A minibinder against a clostridial winged helix-turn-helix regulator

The binder covered a patch on a winged helix-turn-helix transcriptional regulator from Clostridia, where a helix bearing both polar and nonpolar side chains lay beside short strands and loops. All structures and changes in binding described here were computed, and none was measured.

Target sequence: MNTEWMGRYRPLVAALVRHSNIMQRGLSAKTEIDEGICLNAQEWQVLEYIIEHMSDDAHMNLISDRLGIPQSSFSKMVKVLCGYGLVEKYQMTNNRKNIILRPSEYGISFYSRHASSLMESTFSNFFAQLDAFSDEDILQFTHALETLNDDVPKGSQPAPAQLVKASSVHPQK

Starting binder: GYEELFERLKRIFPELLTDEEIKEVVEWLKKYAKESKKTAKEAAKELAEKIAKDRPELYQVVFTLAMALYDKAQYKEIN

This is the structural model for those sequences.
């Protein structure tokens, strides 16, 4: 068995694993983004995805899969975003069963007012490290990272929860 | 109608969009709601490109807003 199969890539793999572990510890922590609106990192990612992929007719199952978020957790995050009035749920008028997620007008304004500050505080030092790379290099690295997501062993993952709560409605106040 | 929409967008997008940019969005919606042969995506892209020509940072917010305004009649809202 070859124990040196990573070769020169071992420090990169270690850095990816460490970053993933650090992010996992902070995923449930809420941050107050604006007065009275508290989101965790994954809830922000969900809002960001919906806004950035508006043109894709993104429905709930697709977004959950694309973000790598378990269905049950994703459903709770959507409920939070809807409760703040940032995201809205729709169905096609031709009675399709898929729920379509759209940002509200307020959600678009909220995201647009806060995105740059949050991205700068998170990424500015990282992007400074990447400035020496060409656009082509960054694109190639992006594609390489995506192959990690495609190659996750299926037998080691827990079964995802299904969304079956379309008829659950709380009374409005 | 459209004057209520203008005032709503002015309230929701303060300092993000100018009054002239909001007026362009509302006038765009009037035109494409009546006569457009284009998809919502195509029409929203054209509006976003027009506004972003002078302020490139606004492309995504204008595109997303235009899509949200145009497509609402196409979908049934659920909770």
């Amino acid at each position: 068995m070859n124990t040196e199969w990573m070769g020169r890539y071992r420090p990169l793999v270690a850095a990816l694993v460490r970053h993933s572990n650090i992010m996992q510890r902070g995923l449930s922590a809420k941050t107050e983004i604006d007065e009275g609106i508290c989101l965790n990192a994954q809830e922000w990612q969900v809002l960001e995805y919906i806004i950035e992929h508006m043109s894709d007719d993104a429905h709930m199952n697709l977004i959950s899969d694309r973000l790598g978020i378990p269905q049950s957790s994703f459903s709770k995050m959507v409920k939070v975003l809807c409760g703040y009035g940032l995201v809205e749920k729709y169905q096609m008028t031709n009675n399709r069963k898929n729920i379509i997620l759209r940002p509200s007008e307020y959600g678009i304004s909220f995201y647009s007012r806060h995105a740059s500050s949050l991205m700068e505080s998170t990424f500015s030092n990282f992007f400074a490290q990447l400035d020496a790379f060409s656009d082509e290099d960054i694109l190639q690295f992006t594609h390489a990272l995506e192959t990690l997501n495609d190659d996750v062993p299926k037998g080691s993952q827990p079964a995802p929860a299904q969304l079956v709560k379309a008829s659950s409605v709380h009374p409005q106040k | 109608g459209y004057e209520e929409l203008f005032e709503r967008l002015k309230r929701i997008f303060p300092e993000l969009l100018t009054d002239e940019e909001i007026k362009e969005v509302v006038e765009w919606l009037k035109k494409y709601a009546k006569e457009s042969k284009k998809t919502a995506k195509e029409a929203a892209k054209e509006l976003a490109e027009k506004i972003a020509k002078d302020r490139p940072e606004l492309y995504q917010v204008v595109f997303t807003l235009a899509m949200a305004l145009y497509d609402k009649a196409q979908y049934k809202e659920i909770n």

Binder helix 1 and the following loop met target E105, I108, S109 and S112. Binder helix 4 ran past target I51 and M54 toward the strand residues Y90 and R102. Each mutant was compared with the parent sequence, the best design up to that point.

The swap D71W improved predicted binding. In helix 4, the binder's aspartate had only grazed target R102, whereas tryptophan lay against R102 and Y90 and hydrogen-bonded to D57. Its broad ring and NH donor probably suited this mixed surface, although binder Y75 lost contact with Y90. This mutant became the parent sequence.

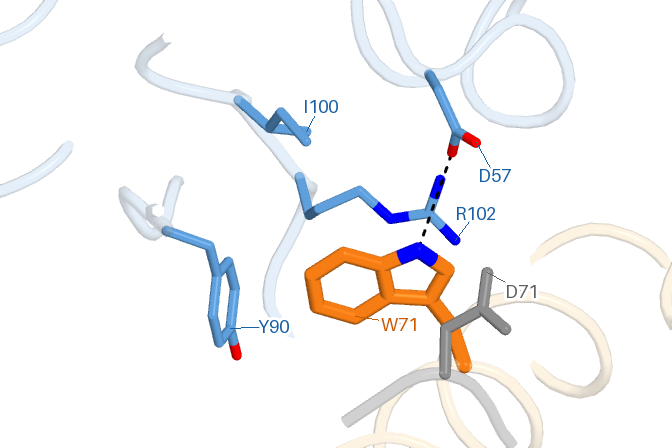
D71W beside target D57, Y90, I100 and R102, with the old side chain gray, the new one orange and target residues blue. Here and below, any dashes link polar atoms that lie close in one sampled model; some don't hold up in repeat predictions, and the text doesn't count them.

F13Q+K72E sharply reduced predicted binding. Binder F13, in the loop, had rested on target E105, I108 and S109, while K72, in helix 4, had paired with target E88. The mutant could not be placed reliably, and either the lost ring or the reversed charge may have been responsible.

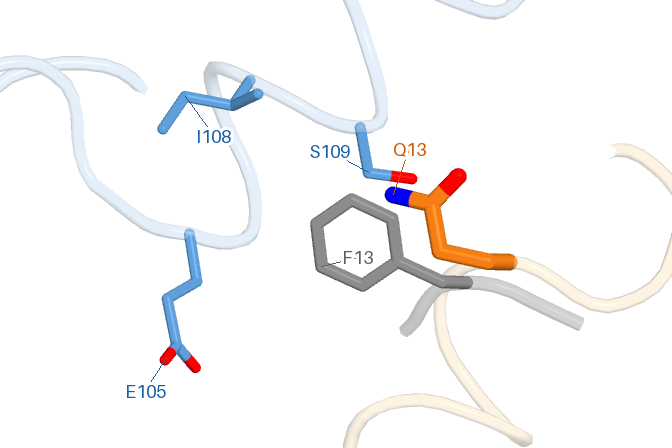
F13Q with target E105, I108 and S109.

With A68F, predicted affinity decreased. The alanine in helix 4 had scarcely reached the target, and phenylalanine contacted M54, R102, P103, E105 and I108. However, binder L69 left target E105 and binder K72 lost its salt bridge, suggesting that the rigid ring was too bulky here.

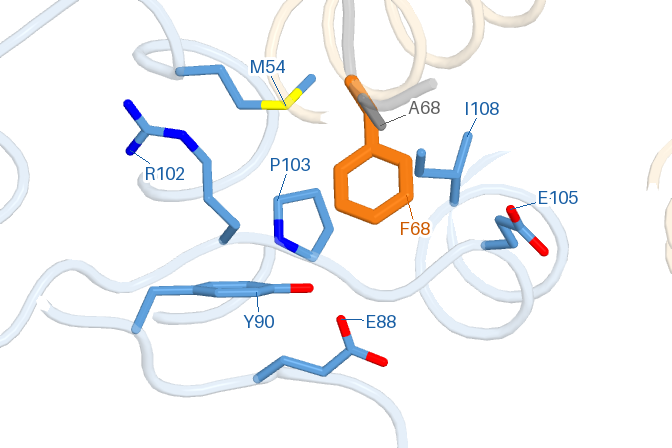
A68F among target M54, R102, P103, E105 and I108.

I12K was a much poorer predicted binder. Lysine kept this helix 1 position's backbone hydrogen bond to target S109 and its contact with E105, adding an E105 salt bridge and contact with Y106. These gains do not explain the result, though partly burying a charge may have been costly.

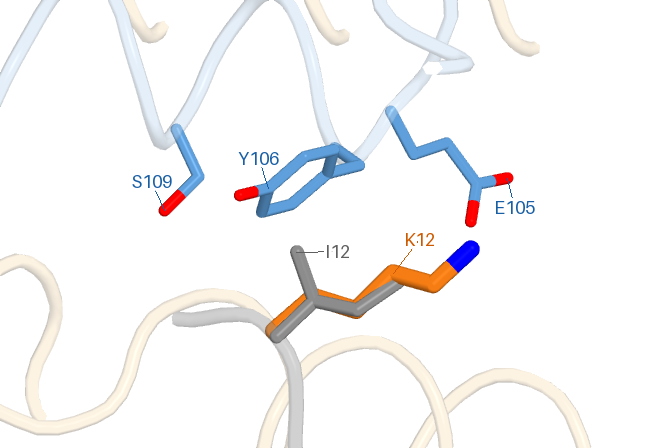
I12K with target E105, Y106 and S109.

Predicted affinity fell steeply with F13Y+K72R. The swaps added a hydroxyl to the ring facing target I108 and enlarged the cation that had paired with target E88. Both were conservative, yet no dependable binding arrangement emerged, and their effects could not be separated.

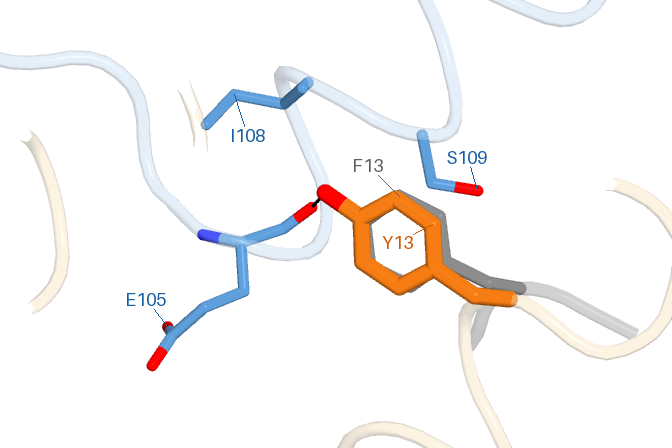
F13Y with target E105, I108 and S109.

F13L alone greatly reduced predicted binding. Leucine still touched target S109 but no longer reached E105 or I108, and binder Y75 lost target M92. A smaller, branched side chain apparently could not cover the helix face as the flat ring had.

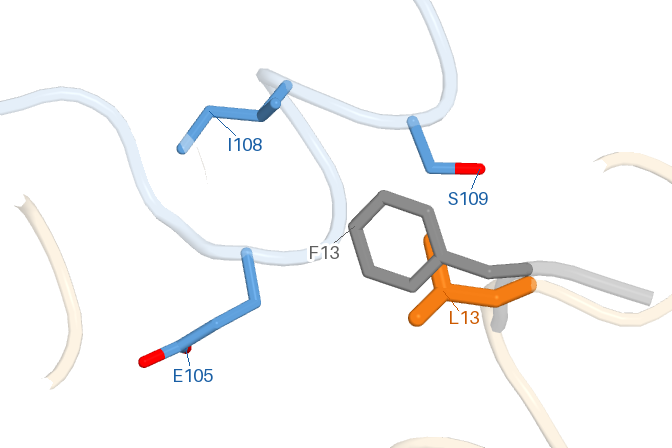
F13L with target E105, I108 and S109.

Q60P+A68L was a better predicted binder. Neither glutamine nor proline at binder position 60 held a lasting target contact in this comparison. Leucine at 68 settled against target M54, E105 and I108, plausibly filling space left by alanine with less crowding than phenylalanine, although binder M67 and L69 lost contacts. Proline may also have contributed by shaping helix 4. Both swaps entered the parent sequence.

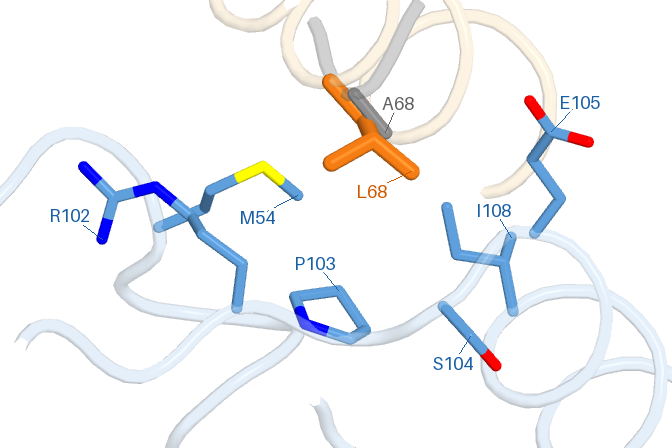
A68L among target M54, R102, E105 and I108.

L5R+Y75Q caused a large drop in predicted affinity. Binder L5, in helix 1, had brushed target E105, and Y75, in helix 4, had leaned on M92. With no trustworthy complex to inspect, it was unclear whether the new charge disturbed helix 1 or the lost ring mattered.

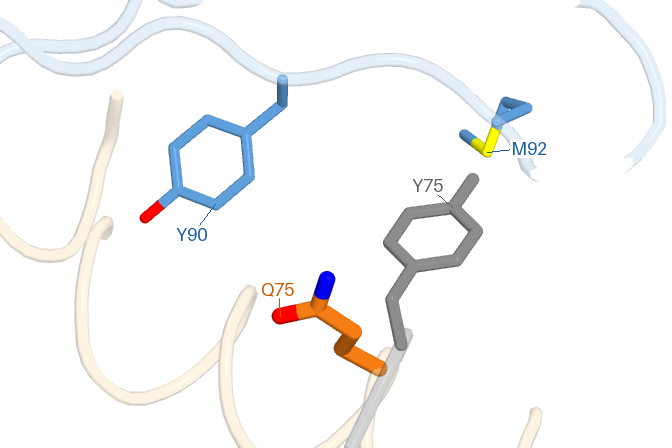
Y75Q, laid onto the earlier design's pose, with target Y90 and M92.

Y75W left predicted binding essentially unchanged and was not kept. Tryptophan gave up the tyrosine's contact with target M92 and found no stable replacement, while binder L69 regained target E105. The M92 contact therefore seemed dispensable.

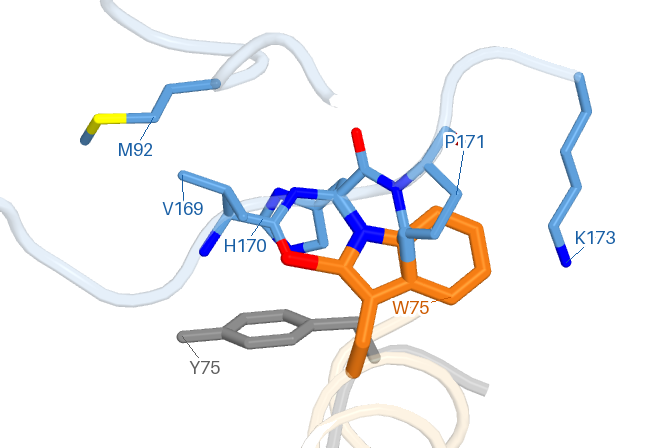
Y75W with target M92, V169, H170, P171 and K173.

L9F+T64V was a far poorer predicted binder. Binder L9, in helix 1, had touched target E105, and T64, in helix 4, had touched M54 and I108. One swap added bulk and the other removed a hydroxyl, but the modelled complex was too uncertain to implicate either.

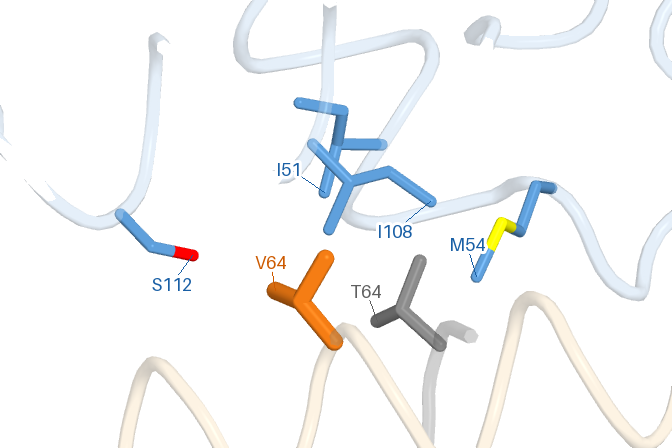
T64V with target I51, M54, I108 and S112.

Predicted affinity increased with T64P+K76G. Proline at 64 kept target I108 and exchanged M54 for I51, while binder M67 regained M54. Its compact, nonpolar ring may have suited the two isoleucines. Loop position 76 had no persistent target contact as lysine or glycine, but added flexibility could also have helped. The pair was carried forward.

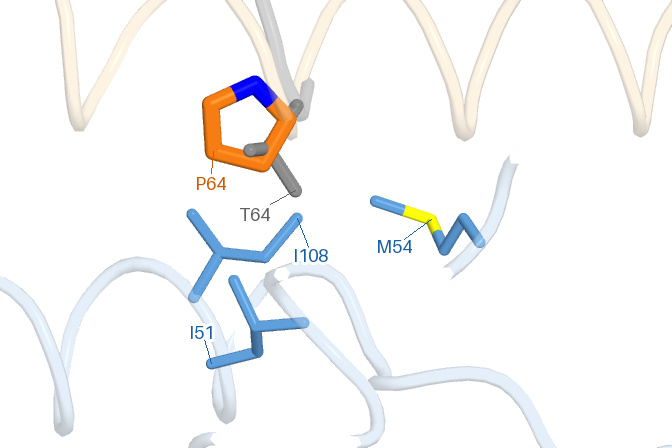
T64P with target I51, M54 and I108.

K34G made no appreciable difference to predicted binding and was set aside. This binder loop position did not engage the target before or after the swap, although binder V61 gained contact with target S112.

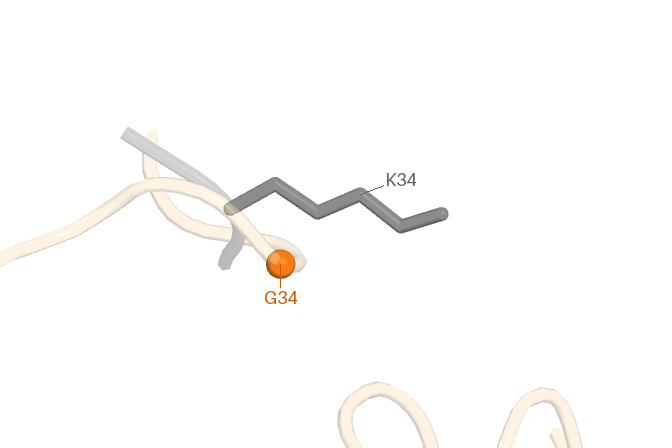
K34G, with no target residue near enough to be drawn.

Predicted affinity stayed about level with F13Y+Y75I, and the parent sequence was retained. Tyrosine at 13 preserved contact with target I108 and S109 and hydrogen-bonded to the E105 backbone. Isoleucine at 75 touched target Y90 instead of M92. Tyrosine was thus tolerated in this setting, so the earlier F13Y+K72R loss may have reflected the arginine or the different parent sequence.

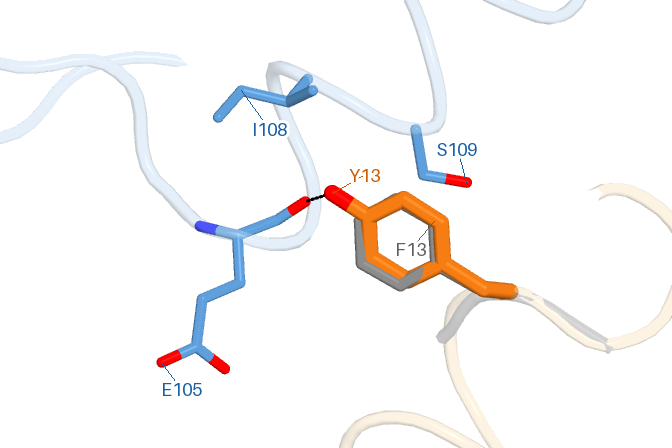
F13Y with target E105, I108 and S109.

R8K also left predicted binding about the same and was not adopted. Lysine kept the salt bridge from helix 1 to target E105, suggesting that either positive side chain could serve.

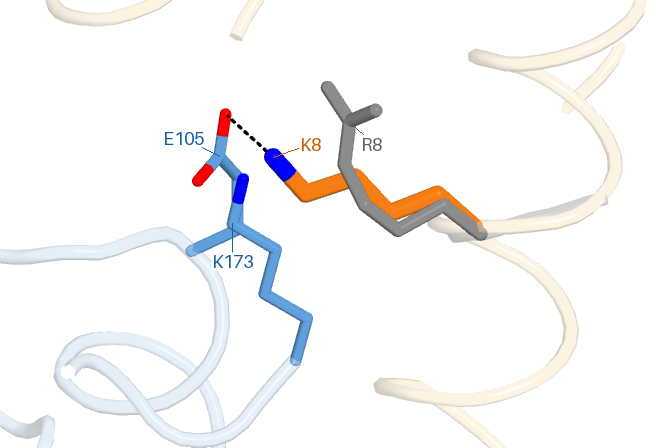
R8K with target E105 and K173, the old binder laid onto the new pose.

F13M+L65M reduced predicted binding. Methionine at 13 merely skimmed target S109, giving up the ring's contacts with E105 and I108. At 65, in helix 4, methionine pressed on those two residues, which leucine had hardly reached. The loss was consistent with a preference for a ring at 13, though neither swap was tested alone.

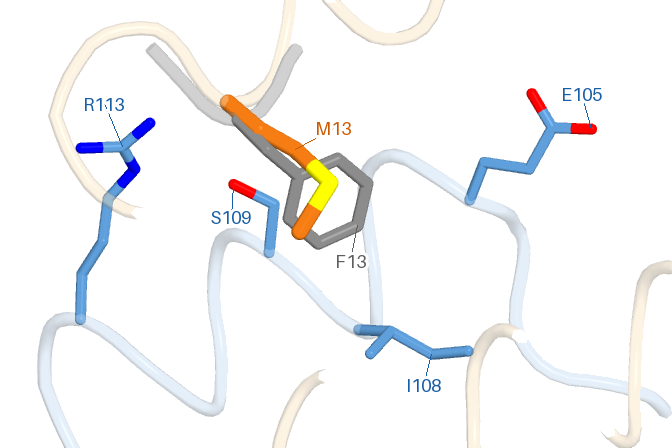
F13M with target E105, I108, S109 and R113.

The best design carried Q60P+T64P+A68L+D71W+K76G. It was a much better predicted binder than the starting design, and its interface was modelled with confidence.

Final binder: GYEELFERLKRIFPELLTDEEIKEVVEWLKKYAKESKKTAKEAAKELAEKIAKDRPELYPVVFPLAMLLYWKAQYGEIN

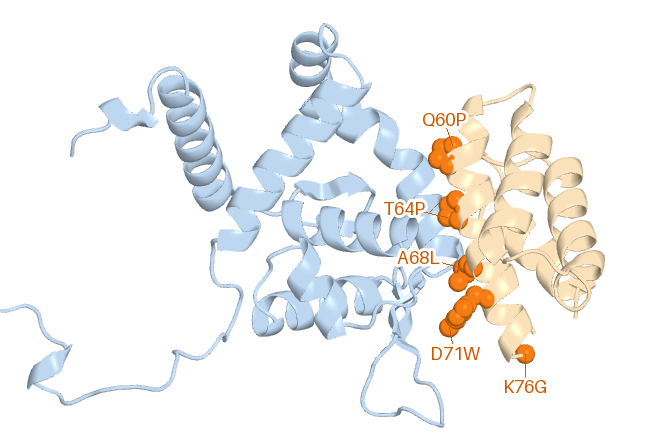
The final complex, with the target pale blue, the binder pale orange and side chains that differ from the start as orange spheres.

The predictions favored an aromatic ring at binder position 13, over target E105, I108 and S109, with isoleucine rather than lysine at 12. Target E105 paired with positive side chains at binder 8 and 72, and position 8 accepted arginine or lysine. Along helix 4, the favored design placed compact proline at 64 and medium-sized leucine at 68 against the nonpolar patch of target I51, M54 and I108, though each arrived with a second swap. Tryptophan at 71, against target Y90 and R102, was the only swap to improve predicted binding by itself. Binder positions 34 and 75 appeared more permissive. The predictions argued against leucine, and probably methionine, at 13, against phenylalanine at 68, and against judging a swap by its added contacts alone.